# Editing a minibinder against a Sel1 repeat-containing protein

Our target was a Sel1 repeat-containing protein from Azospirillaceae.

Target sequence: MRSKVRHWVRMAPAVVLAMGLAACGGAPQGDPLLTMACPAAGGTVTPSKAYDGLDARALEAKADHGDLAAARVLGERYRAGIDVAVDPVKALAWTRKAAVVEHTTTQFIMAPAVGKQPGYTVPVNQTSLSAGDPLALIELGVLYAQGQGVPRSDKIAAALTLCGRRGI

Starting binder: NEDKEKKLIKAFRKILRELKEDGDVDDDGAEMLESMLDGPDSEDGIKKVFMMFQRLVVGNDDLRIELMTSFAEVMASR

Backbone model:
């Protein structure tokens, strides 16, 4: 078992440089994955083997309590058919849950007075995305590159993969 | 497309060398995989080889990251 990370670290500088091009300017507006905030420094990456011996139900319980690496491993289990039947729909769902953290805030927007109608306030939910587990980001990027359960997008695949590599 | 396929095959060969060095494949498995790497010229053939390598690197996080990153990087270069 190779536990050294030197070979993927040698690839990281090229990936980081390429991300600057994808993020910097030509990206179409609209898809929040293209504008997702990536952390400047990655955290500790929990290896998948740390979850050996846990079944799918135990992994789900950990994921529900905020363990993003457990969600990643659960997605990997459904993709490979480990201790569960292969299920590409669940694999995508758990991988996305591990890779992308949604933040919803409520903002109040003032509608101005028009003629005799007074102004009023309207609550508007705004959702933003931030990066979760770095390995899950790379795995989700692969799914977008292949169009597996999502419409294929090389731009989203590049953004996710580069974001994930930054966190490792 | 052909340039991306060649780059991906090169990445597969690198990962196969590492699998052999780690003892994760035996000589018969390595010979089979090398013959599969010589054959595919199509996107479907490349996808089949990729799926095979995904199974081989399960449980080896370093190789799995290398495989996934190489695939995504090649596909993202479109």
């Amino acid at each position: 078992m190779r536990s050294k990370v030197r070979h993927w670290v040698r690839m990281a500088p090229a990936v980081v440089l390429a991300m600057g091009l994808a993020a910097c300017g030509g990206a179409p507006q609209g898809d929040p994955l293209l504008t997702m905030a990536c952390p400047a420094a990655g955290g500790t990456v929990t290896p998948s083997k740390a979850y050996d011996g846990l079944d799918a139900r135990a992994l789900e319980a950990k994921a529900d309590h905020g363990d993003l690496a457990a969600a990643r491993v659960l997605g990997e289990r459904y993709r490979a058919g480990i201790d569960v039947a292969v299920d590409p729909v669940k694999a995508l769902a758990w991988t996305r849950k591990a890779a992308v953290v949604e933040h919803t805030t409520t903002q109040f927007i003032m509608a101005p007075a028009v003629g005799k109608q007074p102004g009023y306030t309207v609550p508007v939910n705004q959702t933003s995305l931030s990066a979760g587990d770095p390995l899950a980001l790379i795995e989700l990027g692969v799914l977008y590159a292949q169009g597996q359960g999502v419409p294929r997008s090389d731009k989203i695949a590049a953004a996710l993969t580069l974001c994930g590599r930054r966190g490792i | 497309n052909e340039d991306k396929e060649k780059k991906l095959i090169k990445a597969f060969r690198k990962i196969l060398r590492e699998l052999k060095e780690d003892g994760d494949v035996d000589d018969d498995g390595a010979e089979m995989l090398e013959s599969m790497l010589d054959g595919p010229d199509s996107e479907d053939g490349i996808k089949k080889v990729f799926m095979m390598f995904q199974r081989l690197v399960v449980g080896n996080d370093d190789l799995r990251i290398e495989l996934m990153t190489s695939f995504a990087e090649v596909m993202a270069s479109r």

Every structure and effect you will hear about was computed, and none was confirmed by experiment.

## p.Asn60Val + p.Ile65Trp

We began with the binder's Asn60, a loop residue with no steady target contact, and Ile65, which rested against the target's Leu135 from helix 4. This variant ranked worse than its parent, the starting design, and had no reliable placement on the target. Tryptophan may have been too bulky, but we could not separate the two edits.

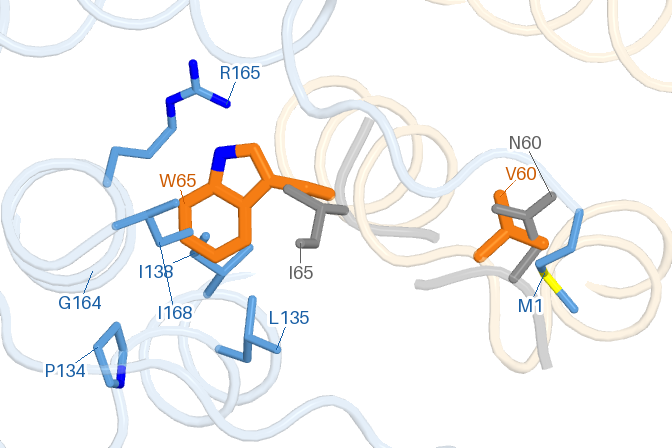
Here p.Asn60Val + p.Ile65Trp is overlaid on the parent's pose, with old side chains gray, new ones orange, and target residues, including Leu135, Ile138 and Ile168, blue. The close-ups each come from a single predicted structure, whose polar contacts are dashed; the text goes by what most predictions agree on, which may be fewer bonds.

## p.Asn60Tyr + p.Glu66Asp

Neither the binder's Asn60 nor Glu66, in helix 4, had a lasting contact with the target. The predicted effect of replacing both was negative. The binder's position became uncertain, which the parent's contacts did not explain.

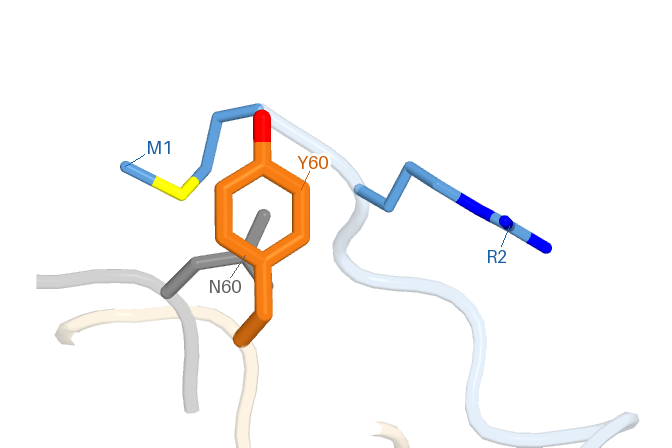
The p.Asn60Tyr edit is laid onto the parent's pose, with the target's Met1 and Arg2.

## p.Glu21Asp + p.Phe71Leu

The binder's Glu21, in helix 1, made no steady contact, whereas Phe71, in helix 4, lay against the target's Val142. Together these edits ranked worse, and no dependable pose emerged. Leucine may have covered that greasy patch less well than the ring, though it was never tried alone.

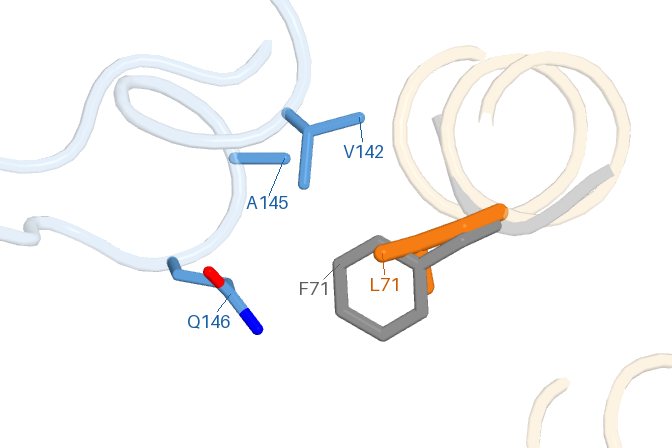
The p.Phe71Leu edit is overlaid on the parent's pose beside the target's Val142, Ala145 and Gln146.

## p.Asn60Asp + p.Asp62Pro

Like Asn60, the binder's Asp62, early in helix 4, had no regular partner on the target. This pair ranked about level with the parent, which we kept. The binder took a different pose, with Asp60 hydrogen-bonded to the backbone of the target's Ser48 and Pro62 making no steady contact. So a new bond need not bring a gain.

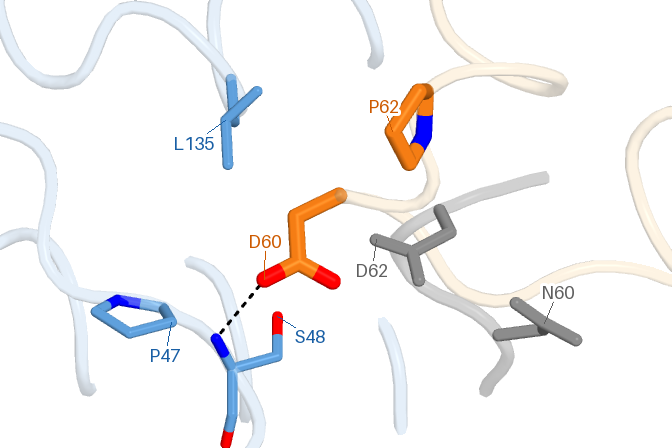
For p.Asn60Asp + p.Asp62Pro, the old binder is laid onto the new pose near the target's Pro47, Ser48 and Leu135.

## p.Asp61Ser + p.Phe71Tyr

Now consider the binder's Asp61, in helix 4. It touched the target's Pro47 and Ser48 and hydrogen-bonded to both the backbone and side chain of that serine, while Phe71 covered Val142. Changing both had a negative predicted effect. The pose was too uncertain to read, and either the shorter serine or tyrosine's added hydroxyl could have been responsible.

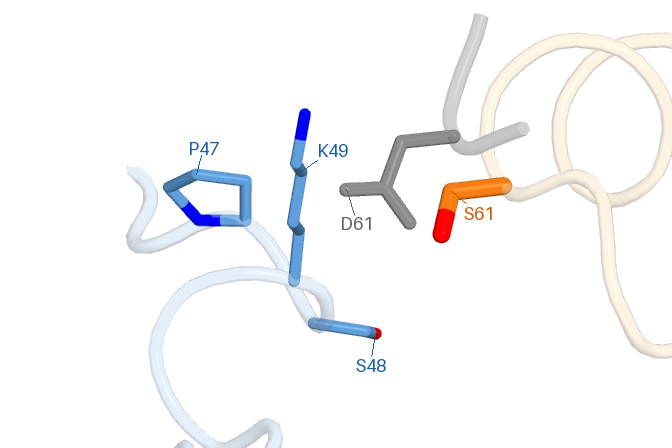
The p.Asp61Ser edit appears with the target's Pro47, Ser48 and Lys49.

## p.Asp61Leu

Here the binder's Asp61, the partner of the target's Pro47 and Ser48, was changed alone. The variant ranked worse and found no convincing pose. Leucine resembles aspartate in shape, but its side chain cannot accept hydrogen bonds, so the polar link to Ser48 probably mattered.

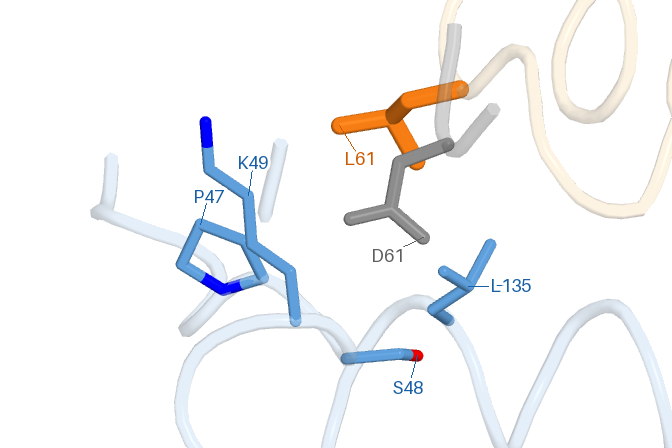
The p.Asp61Leu edit is shown with the target's Pro47, Ser48, Lys49 and Leu135.

## p.Gln54Tyr

Over in helix 3, the binder's Gln54 only grazed the target's Arg79. With tyrosine there, the design ranked better and became the parent. Tyr54 hydrogen-bonded to Arg79 and lay against both it and Ala80. As the pose shifted, the binder's Met51 reached Arg79, Val58 met Ile82, and Lys4 formed a salt bridge with Asp154. A broad ring with a polar tip plausibly suited this partly charged surface.

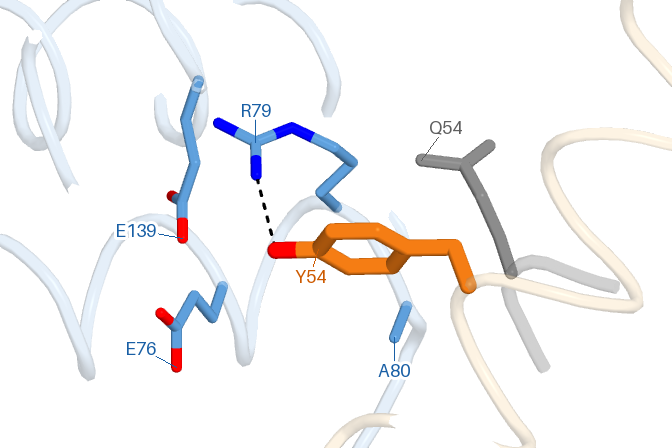
The p.Gln54Tyr edit is drawn among the target's Glu76, Arg79, Ala80 and Glu139.

## p.Phe50Leu

One turn earlier, the binder's Phe50 sat against the target's Val142. For leucine, the predicted effect was negative, and the binder could no longer be placed with confidence. Since both residues are hydrophobic, the ring's size or flat shape was probably what counted.

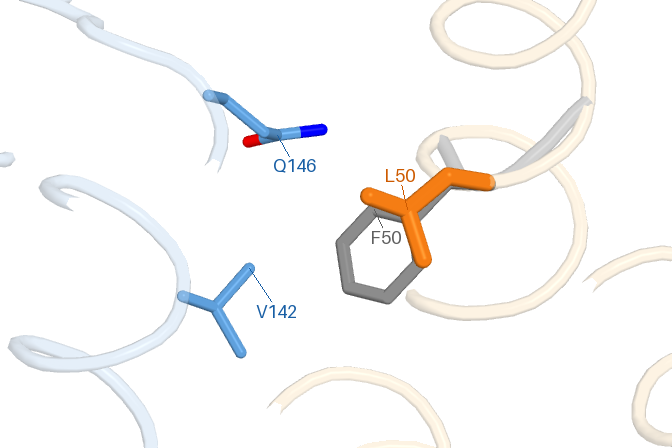
The p.Phe50Leu edit is overlaid on the parent's pose beside the target's Val142 and Gln146.

## p.Met51Asn

Next door, the binder's Met51 leaned on the target's Arg79. The asparagine variant ranked far better and took over as parent. Asn51 hydrogen-bonded to Arg79 and Gln146, so a small amide seemed to fit these polar neighbours better than methionine had. The binder's Tyr54 also reached Glu139 and Thr69 reached Thr161, although Lys4 lost its salt bridge and Lys47 came near the like-charged Arg152.

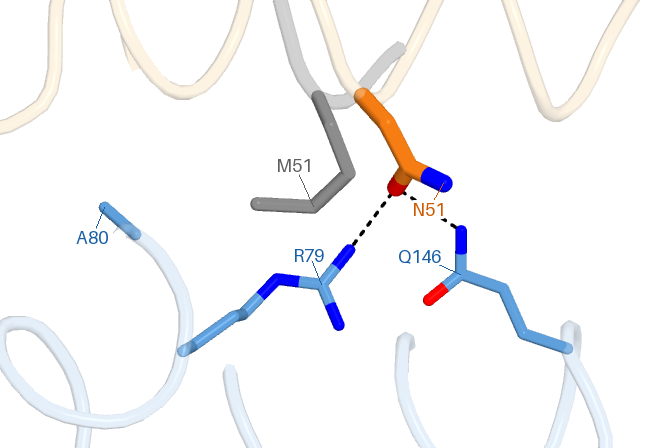
The p.Met51Asn edit is shown with the target's Arg79, Ala80 and Gln146.

## p.Val58Leu

In the loop after helix 3, the binder's Val58 touched the target's Glu76 and Ile82. Lengthening it to leucine ranked worse. Leu58 kept both partners, but the binder's Tyr54 lost its packing against Glu139, and Asp61 lost a hydrogen bond to Ser48. The extra bulk may have nudged its neighbours out of place.

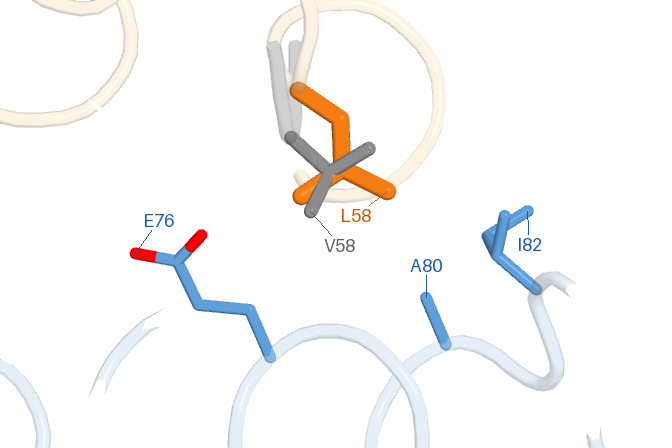
The p.Val58Leu edit appears beside the target's Glu76, Ala80 and Ile82.

## p.Glu21Lys + p.Ala76Thr

The binder's Glu21 still had no steady contact, and Ala76, late in helix 4, just brushed the target's Asp154. The predicted effect was positive, and both edits entered the parent. Lys21 found no lasting partner, while Thr76 nestled against Asp154, Ala157 and Ala158. Elsewhere, the binder's Thr69 left Thr161, Met75 left Ala145, and Lys7 approached the like-charged Arg165. Threonine may have filled spare room, but the charge reversal could also have contributed.

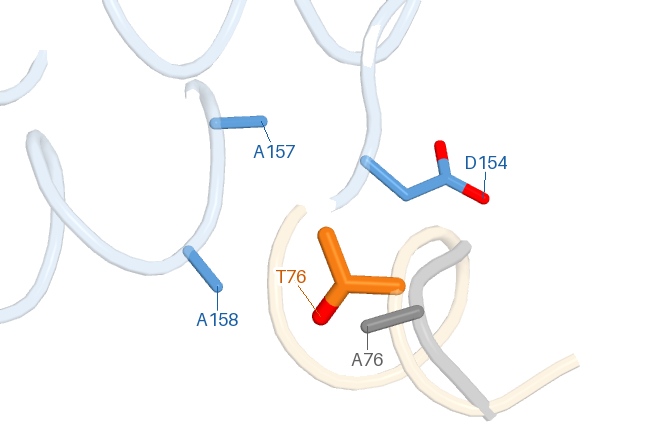
The p.Ala76Thr edit is drawn with the target's Asp154, Ala157 and Ala158.

## p.Asp61Pro

In this parent, the binder's Asp61 still touched the target's Pro47 and hydrogen-bonded to Ser48. Proline ranked far worse, leaving no trustworthy pose. Like leucine, it had no side-chain acceptor for Ser48, and its rigid ring may also have strained the backbone.

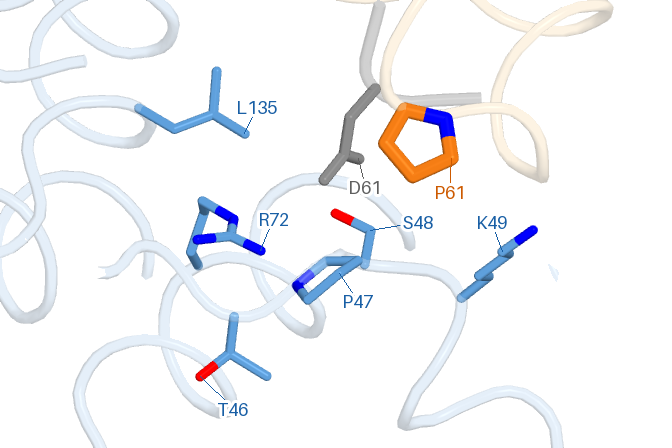
The p.Asp61Pro edit is laid onto the parent's pose near the target's Pro47, Ser48 and Arg72.

## p.Met52Ala + p.Asp61Pro

This variant changed the binder's Met52, a helix 3 residue without steady target contact, along with Asp61, the partner of the target's Ser48. The predicted effect was strongly negative, and the pose again unresolved. Proline alone had done similar damage, so all we learned about alanine was that it offered no rescue.

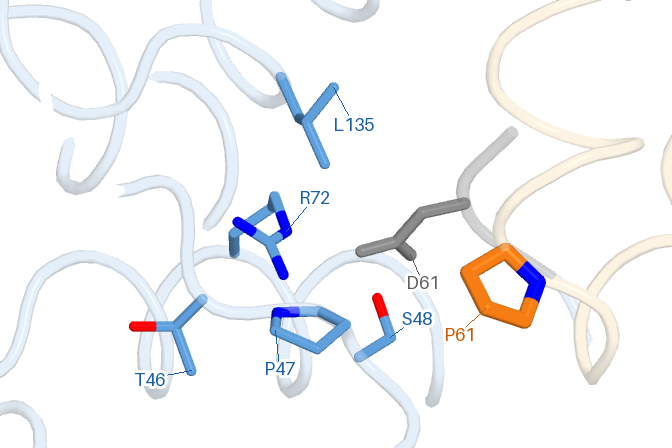
The p.Asp61Pro edit of this pair is shown with the target's Thr46, Pro47 and Ser48.

## p.Asp62Lys + p.Phe71Tyr

The binder's Asp62 had no regular contact, while Phe71 now lay against the target's Val142 and Gln146. The variant ranked worse. Tyr71 kept both partners and Lys62 found none, but the pose shifted. The binder's Arg64 packed against Glu76, Lys7 and Lys47 moved away from like charges, and Asn51 lost its hydrogen bond to Gln146. That loss may have been the cost, though we could not pin it on either edit.

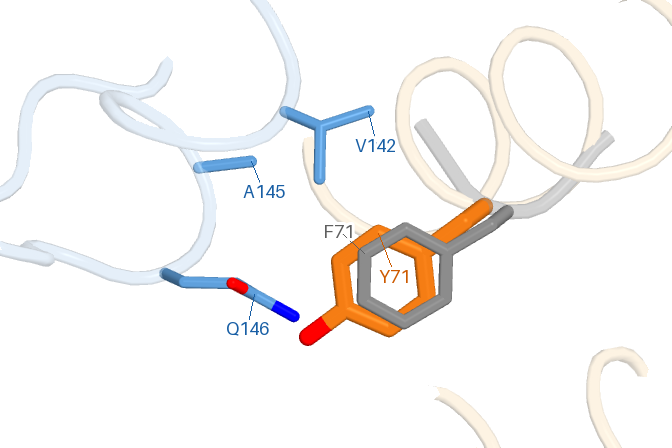
The p.Phe71Tyr edit appears with the target's Val142, Ala145 and Gln146.

## p.Asp61Ser

This time serine alone replaced the binder's Asp61, with its contacts to the target's Pro47 and Ser48. It ranked far worse. In a shifted pose, Ser61 held the backbone of Ser48 but lost its side chain and Pro47. The binder's Thr69 also left Ile138, and Lys7 drew away from Arg165. Taken with leucine and proline, this suggested that the site needed the carboxylate's reach and hydrogen bonding.

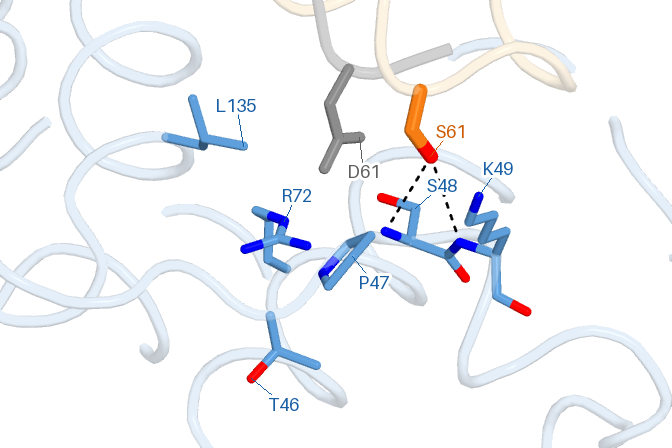
The p.Asp61Ser edit is drawn near the target's Pro47, Ser48, Lys49 and Arg72.

## p.Asp26Ser + p.Ala72Val

The binder's Asp26 lay in a loop without steady target contact, and Ala72, in helix 4, touched the target's Thr161. The predicted effect was roughly neutral, so the parent stayed. Ser26 had no lasting partner, while Val72 added Val142 and Ala157. The binder's Leu8 and Ile9 also met the target's Trp8, with Ile9 reaching Val5. Why this extra packing earned nothing was unclear.

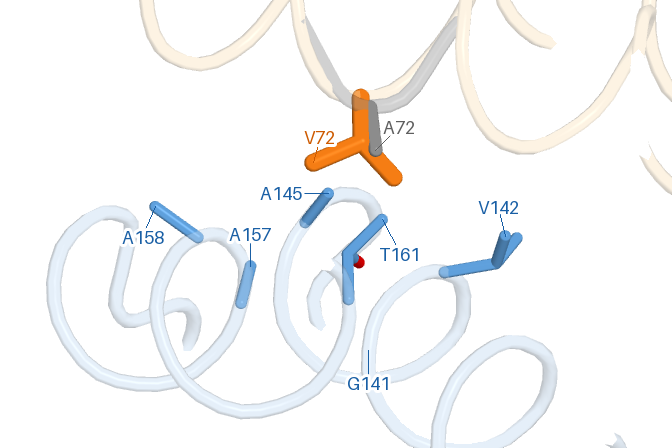
For p.Ala72Val, the old binder is laid onto the new pose near the target's Val142, Ala157 and Thr161.

## The resulting design

The best design carried p.Glu21Lys + p.Met51Asn + p.Gln54Tyr + p.Ala76Thr. It ranked far better than the start, with a confidently predicted interface.

Its sequence: NEDKEKKLIKAFRKILRELKKDGDVDDDGAEMLESMLDGPDSEDGIKKVFNMFYRLVVGNDDLRIELMTSFAEVMTSR

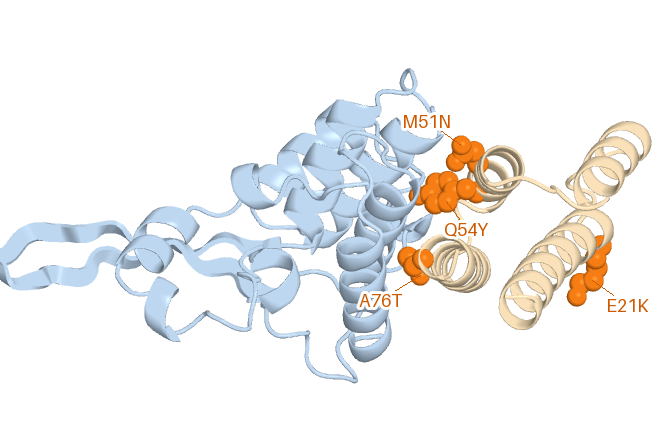
The whole final complex has the target in pale blue, the binder in pale orange, and the changed side chains as orange spheres.

So what did this target want? On the binder's helix 3, the predictions favored a small amide at 51, bonding to the target's Arg79 and Gln146, and tyrosine at 54, which ended up lying across Arg79 and Ala80 and hydrogen-bonding to Glu139. They preferred an aromatic ring at 50 against Val142, and compact valine at 58 beside Ile82.

On helix 4, they most clearly favored aspartate at 61, gripping the target's Ser48. The binder's Arg64 formed salt bridges with Glu76 and Glu139, and Met68 covered Ile138 and Val142, though neither was edited. Paired edits gave weaker support for keeping Ile65 and Phe71 on the target's hydrophobic patch, and for Thr76 together with Lys21.

The predictions argued against leucine, proline or serine at 61, against leucine at 50 or 58, and against assuming that more contacts make a better design.